# Nanobody substitutions at the surface of 8-oxo-dGTP diphosphatase

The binder covers a surface of an alphaproteobacterial 8-oxo-dGTP diphosphatase where largely hydrophobic strands are flanked by loops carrying aromatic and charged side chains. All structures and binding outcomes here are computed and await experimental testing.

Target sequence: MIDVVAAVIKKNNKYLITQRNRNKHFAFHWEFPGGKVDKDESFEKALKREIHEELSININIIMKIASEKFKDEIINVNVHYFLCEKLDEDIILSEHEDMKWVLKKDLINFQLAPGDSKIVKHL

Starting nanobody, numbered sequentially along the chain: QVQLVESGGGLVQAGGSLRLSCAASGISIRYYDMAWYRQDPGKQRALVARINANGITDYDDSVKGRFTISRDNAKNTVHLQMNSLKPEDTAVYYCNALFPIIDLEYWGQGTQVTVSS

Computed backbone of the complex, before any changes:
Amino acid sequence: MIDVVAAVIKKNNKYLITQRNRNKHFAFHWEFPGGKVDKDESFEKALKREIHEELSININIIMKIASEKFKDEIINVNVHYFLCEKLDEDIILSEHEDMKWVLKKDLINFQLAPGDSKIVKHL
Amino acid sequence: QVQLVESGGGLVQAGGSLRLSCAASGISIRYYDMAWYRQDPGKQRALVARINANGITDYDDSVKGRFTISRDNAKNTVHLQMNSLKPEDTAVYYCNALFPIIDLEYWGQGTQVTVSS
């Protein structure tokens, strides 16, 4: 079982989405940023660590929104989504190709990752 | 153990059609972004067409209007319908599966497509 945490970062009624590196032809969709939870790491610690590594910012975690599970013969992954607020810092992308601040109503215009697309209804 | 097995390649005259198939086992493709890549001798693999888990497609400009990617999650298969084939479409075509959440990727063995003038 792999636990993944994702930050739904909200500021000024907009949500941050990011796009991974297009040069690898895997940056096909947009996503809420996050990453894997390390062994013996809490979800909160993992989320703050991943967001700092990827976006160079600190976040305040407001609440858990939902989880989405992906399971087949090979994968057993649970993605945990948290509503967050950005502490006033400039974002510097280290792993992502691009980012956008998007109103909830406009999120449907972006091709989000499968789990991420299901989260929009909870926002 | 995951396998992606391509079929449907072969020799065809210019202007003809082929339908490539990719049969997956060991994974459920419904969670995966699926793609067809091609490889020319001495070159890196290049994207031809992709279809994400939600059914959204994207194509290299050189094949738009001629090639169609599709998925059948119930049969665990992906297809590439190749119409109006040109000699420059000659390459080895590879099926690719990506689970983007953890960057887990699988490749097939490839199938040769040869288009004669």

The binder's CDR3 places Phe99, Ile101 and Ile102 against a patch that includes target Ile2, Val4, Phe70, Val77 and Val79. CDR1 follows the target from Phe70 to Ile75, while CDR2 meets target Phe28 and Gln111. Each design is made from and compared with the working design, the best so far, initially the starting nanobody.

## The aromatic contacts at target Phe28 and Phe70

Y31A+N52L is disfavored by the calculation. Binder Tyr31 rests against target Phe70, Lys71 and Ile75 and hydrogen-bonds to the Lys71 backbone, whereas alanine makes no lasting contact. Binder residue 52 shifts from target Phe28 to His29, which loses its contact with binder Pro100. The missing aromatic ring is a plausible cause, although the two effects are not separated.

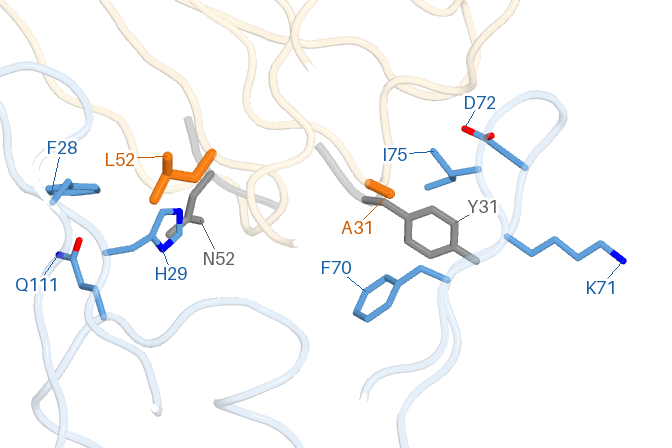
Y31A+N52L near target Phe28, His29, Phe70 and Lys71, with old side chains in gray, new ones in orange and target residues in blue. Here and below, any dashes link polar atoms that lie close in one sampled model; the description keeps to bonds found in a majority of the models.

The calculation also disfavors R50V+F99Y+Y106I. Binder Val50 keeps the arginine's contact with target Phe28 and adds Phe26, Tyr99 retains the phenylalanine's partners, and Ile106 sits more firmly on target Ile74. Hydrogen bonds appear elsewhere, while binder Tyr31 stops packing against target Lys71. These mostly added contacts do not explain the result.

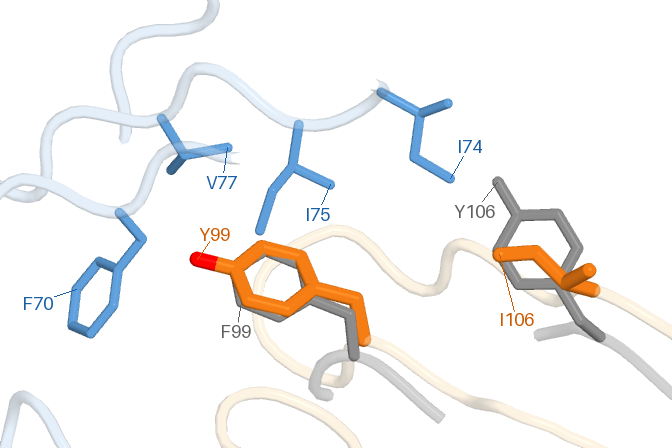
F99Y+Y106I beside target Phe70, Ile74, Ile75 and Val77.

Y31R+Y106F leaves the prediction about unchanged and is not kept. Binder Arg31 retains only target Phe70 among the tyrosine's partners and lies near the like charge of target Lys118. Residue 106 still only grazes target Ile74. Binder Ser28, Phe99 and Pro100 also lose contacts, so the outcome is milder than the structure suggests.

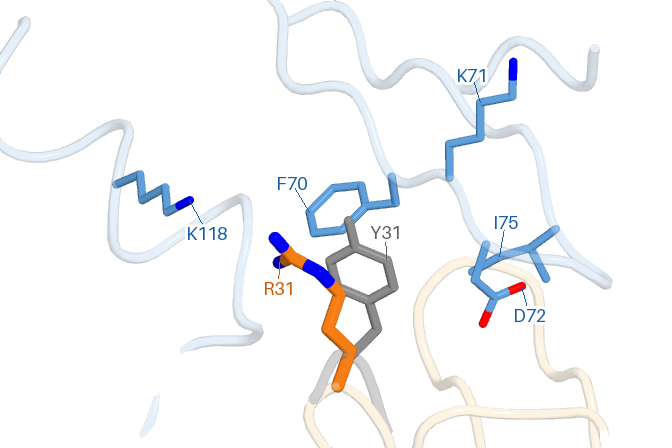
Y31R with target Phe70, Lys71, Ile75 and Lys118.

Y32R+D58G+F99W is strongly disfavored. Originally, binder Tyr32 and Asp58 make only slight contacts, while Phe99 fits against target Phe70, Ile75 and Val77. The variant cannot be placed reliably on the target, so its contacts are unknown. Tryptophan may be too bulky here, but the altered charges could also contribute.

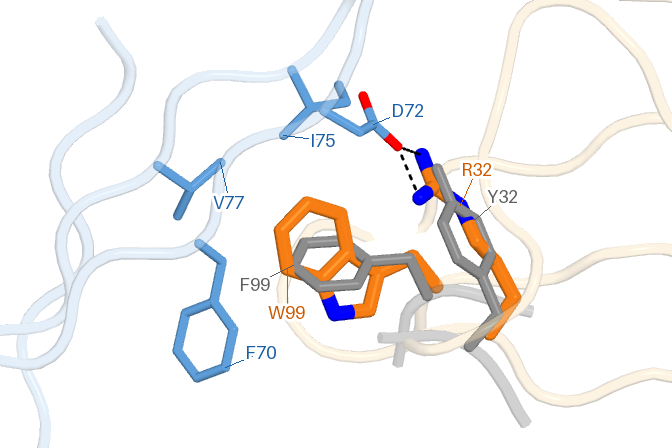
Y32R+F99W with target Phe70, Asp72, Ile75 and Val77.

## The CDR2 edge and the hydrophobic strands

N52T+N54G is neutral in the calculation, and the working design stays. Binder Thr52 trades the asparagine's packing against target Phe28 for glancing contact with His29 and Gln111, and Gly54 gives up slight contacts with target Leu112 and Ser117. A hydrogen bond from binder Arg50 to target Gln111 and packing of binder Pro100 against target Pro114 may compensate.

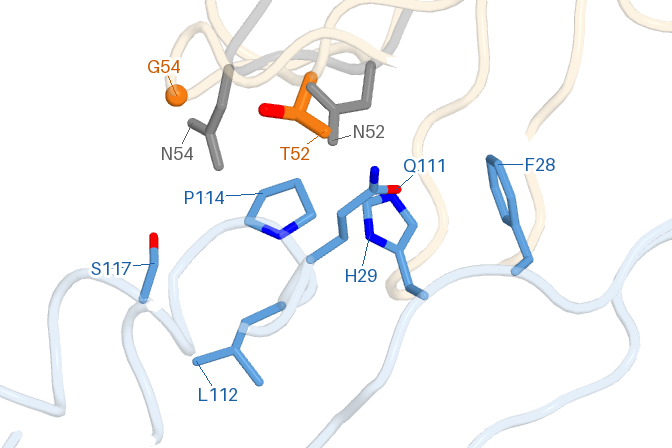
N52T+N54G among target Phe28, His29, Gln111, Leu112 and Ser117.

The calculation strongly disfavors A53K+I101A, which yields no dependable bound arrangement. In the working design, binder Ala53 merely brushes target Pro114, but Ile101 nestles against target Val4, Phe70 and Val79. Shortening it probably leaves this nonpolar patch poorly filled, although the long, charged lysine may interfere too.

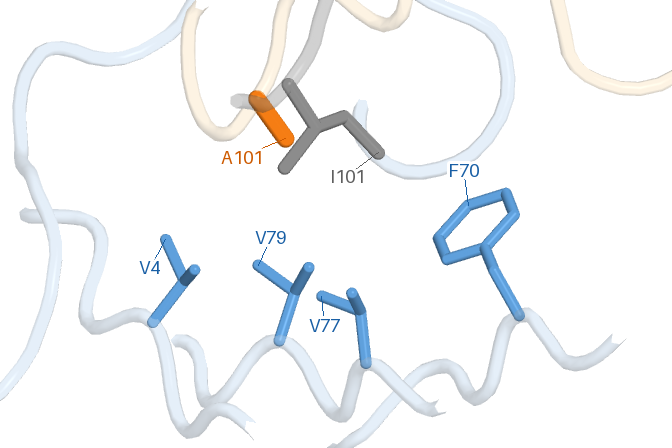
I101A facing target Val4, Phe70, Val77 and Val79.

A53P+D58E makes little difference and is not carried forward. Binder Pro53 turns a slight contact with target Pro114 into packing, while Glu58 remains peripheral, skimming target Phe26, Ala27 and Gln111 instead of Phe28. Binder Tyr32 gains a hydrogen bond to target Asp72, again showing that extra contacts need not improve predicted binding.

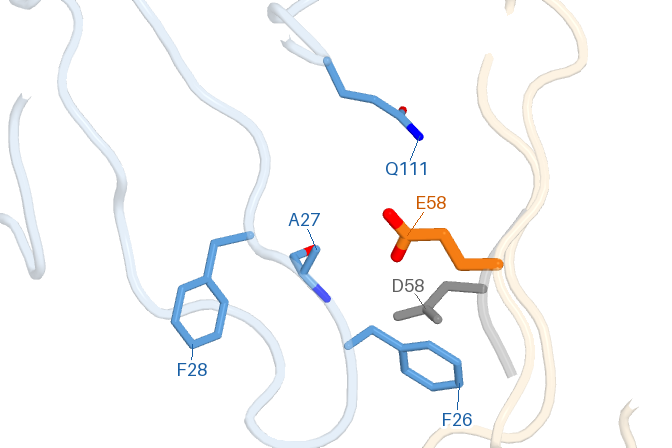
D58E near target Phe26, Ala27, Phe28 and Gln111.

I56L+F99G+I102V is heavily disfavored, with no trustworthy model of the complex. Glycine removes the binder ring that covers target Phe70, Ile75 and Val77, and valine shortens the side chain that reaches target Ile2, Lys36 and Val77. Leucine reshapes the residue beside target Gln111. Loss of hydrophobic bulk from CDR3 is the likeliest explanation.

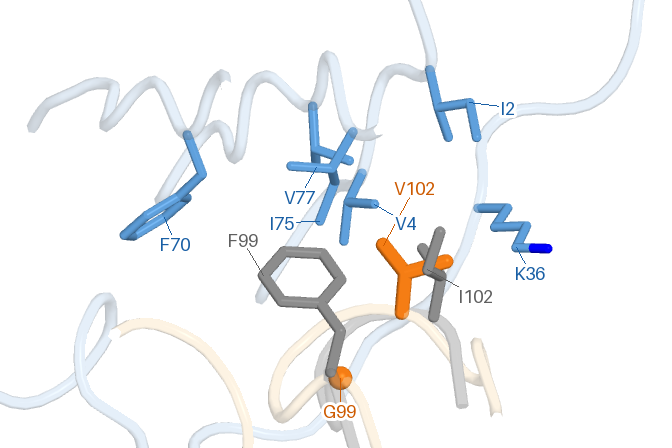
F99G+I102V with target Ile2, Lys36, Phe70, Ile75 and Val77.

For N52R+F99I+E105V, the result is again strongly unfavorable, and the binder's placement is uncertain. The substitutions put a positive charge where binder Asn52 meets target Phe28, replace the Phe99 ring, and remove a glutamate without stable target contact. Position 99 may need the particular shape of phenylalanine, but no design changes it alone.

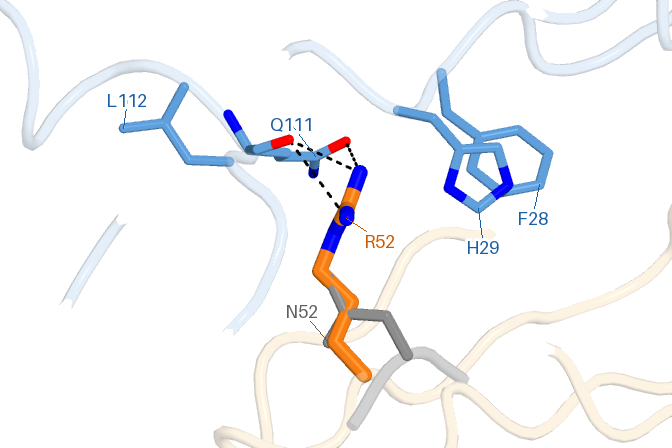
N52R with target Phe28, His29, Gln111 and Leu112.

## The target loops around Asp72 and His29

Y31F+I56Y is neither favored nor disfavored and is not retained. Binder Phe31 still lies against target Phe70 and Lys71, but lacks the tyrosine's hydrogen bond and Ile75 contact. Binder Tyr56 keeps target Gln111 and adds Phe28. Either the Tyr31 hydroxyl matters little or the changes offset each other.

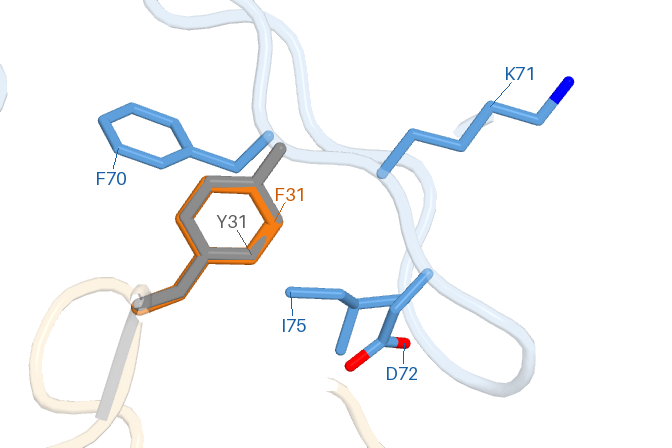
Y31F beside target Phe70, Lys71, Asp72 and Ile75.

With S28D+N54G, the prediction holds level and the working design remains. Binder Asp28 preserves the serine's backbone hydrogen bond to target Asp72 and adds packing there, while Gly54 again loses its slight contacts. Binder Tyr32 engages target Asp72 and Ile75, and binder Pro100 reaches target Pro114, without net benefit.

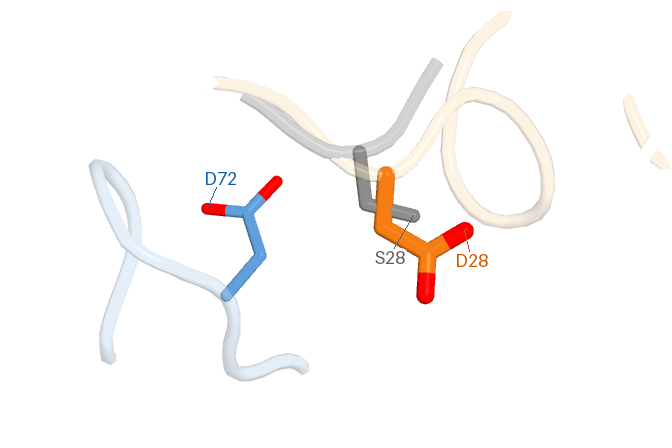
S28D next to target Asp72.

S28T+N96D is likewise neutral and is set aside. Binder Thr28 keeps the hydrogen bond to target Asp72, as expected for an interaction made through the backbone. Binder residue 96 has no persistent target contact before or after, and Tyr31 loses packing against target Lys71 and Ile75 at no evident cost.

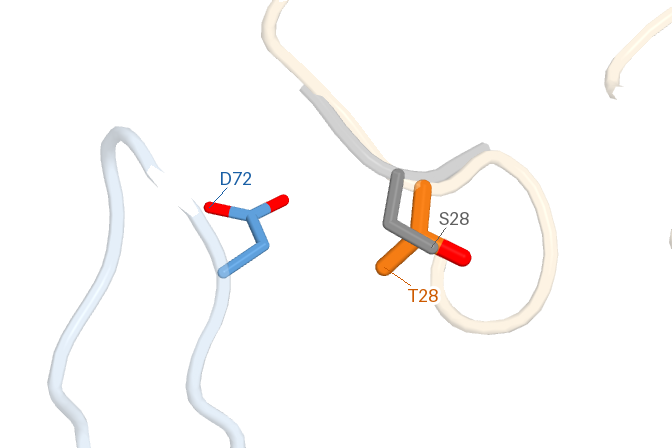
S28T next to target Asp72.

S28D+N52W+I56Y is favored by the calculation and becomes the working design. Where binder Asn52 meets only target Phe28, tryptophan spans Ala27, Phe28 and His29. Binder Asp28 adds packing against target Asp72, and Tyr56 stays on target Gln111. Binder Tyr32 and Asn54 gain hydrogen bonds to these same two residues, respectively, while Arg50 leaves target Phe28. Because S28D and I56Y each appear in neutral designs, the broad indole ring is the likeliest source of the gain, though it is not tested alone.

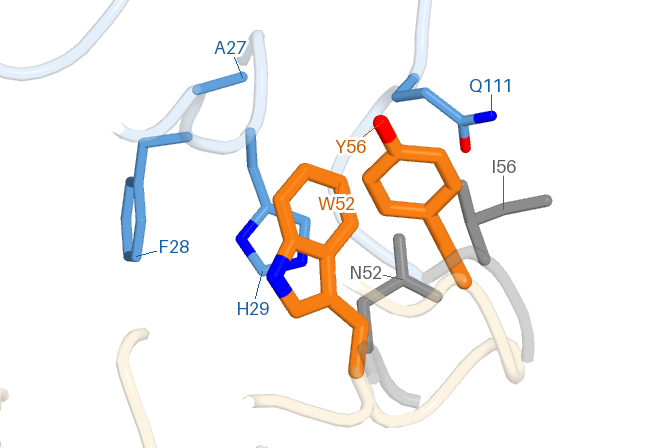
N52W+I56Y with target Ala27, Phe28, His29 and Gln111.

## The CDR3 tip and the CDR1 rim

The calculation strongly disfavors P100S+I101S. Binder Pro100 rests on target Phe28 in the working design, whereas Ser100 only brushes His29. Binder Ser101 loses target Phe70 and scarcely reaches Val4 and Val79. Elsewhere, binder Ala53 gains packing against target Pro114 and Asn54 loses its hydrogen bond. A small polar residue appears ill suited to the hydrophobic strands, consistent with the earlier design containing I101A.

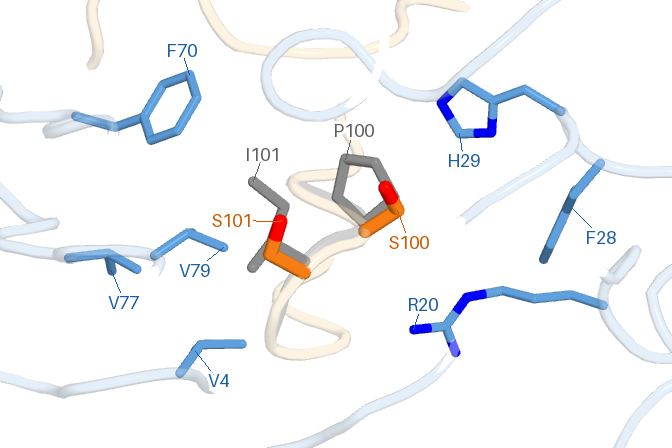
P100S+I101S among target Val4, Phe28, His29, Phe70 and Val79.

G26P+Y56V is favored, and both substitutions enter the working design. Binder Pro26 settles against target Glu73 and Ile74, which glycine hardly contacts. Binder Val56 maintains contact with target Gln111, while Trp52 loses target Ala27. Proline may help by adding nonpolar surface and stiffening CDR1, although the smaller residue at 56 could contribute.

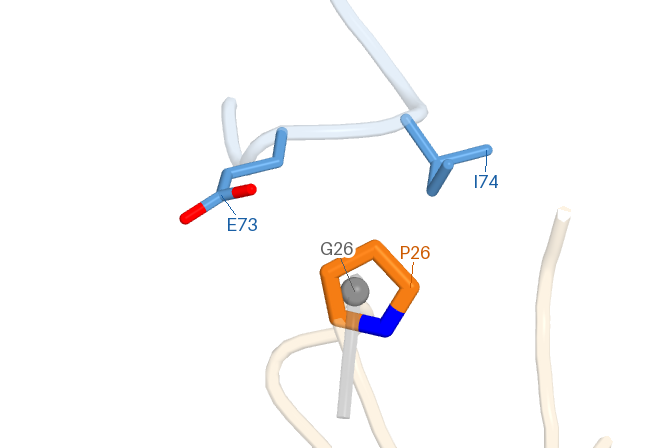
G26P beside target Glu73 and Ile74.

P26G+V56F+P100A is disfavored and is not adopted. Restoring binder Gly26 loosens the contact with target Glu73 and Ile74, and Phe56 meets target Gln111 as valine does. Binder Ala100 exchanges packing against target Phe28 and His29 for a backbone hydrogen bond to target Arg20. The result is consistent with a useful role for either proline or both.

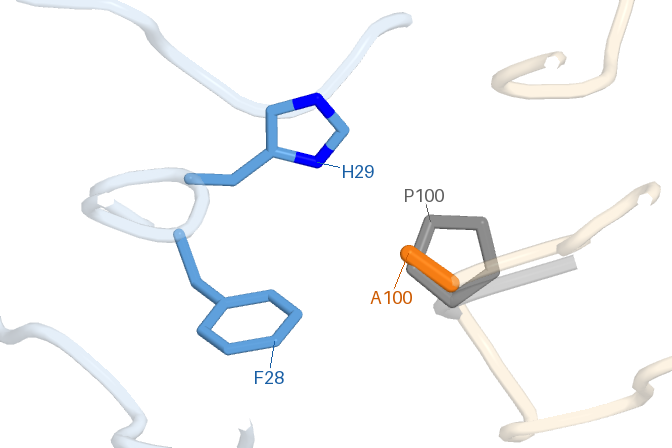
P100A near target Phe28 and His29.

## The interface as a whole

The best design carries G26P+S28D+N52W+I56V relative to the start. The calculation strongly favors it over the starting nanobody, and its interface is predicted with moderate confidence.

Final sequence: QVQLVESGGGLVQAGGSLRLSCAASPIDIRYYDMAWYRQDPGKQRALVARIWANGVTDYDDSVKGRFTISRDNAKNTVHLQMNSLKPEDTAVYYCNALFPIIDLEYWGQGTQVTVSS

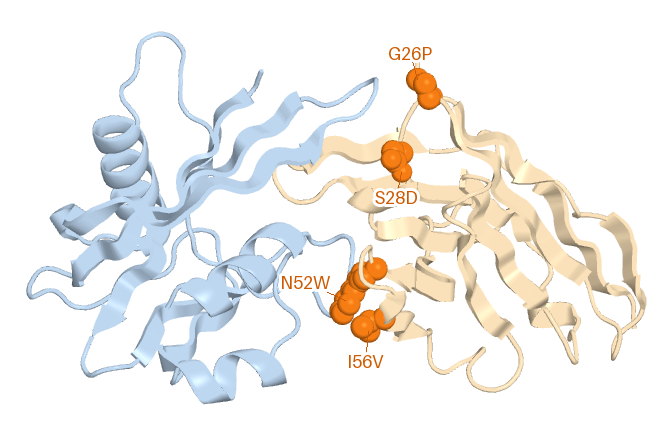
The final complex, with the target in pale blue, the binder in pale orange and side chains that differ from the start as orange spheres.

The predictions favor a hydrophobic CDR3 on the target's strands, with binder Phe99, Ile101 and Ile102 kept and Pro100 lying against target Phe28 and His29. Around this core, they favor a broad aromatic at binder position 52, where tryptophan finally contacts target His29 and Gln111, and proline at 26 against target Glu73 and Ile74. In the final model, binder Tyr32, Asp33 and Asn54 add hydrogen bonds to target Asp72, His29 and Gln111, respectively, and binder Asp103 forms a salt bridge with target Arg22.

Binder position 28 bonds through its backbone and accepts serine, threonine or aspartate. Valine suffices at 56, and position 31 appears to need a side chain large enough to reach target Phe70. The predictions argue most against replacing binder Phe99 or putting a small residue at 101, with the caution that every one of these preferences is inferred from combined substitutions.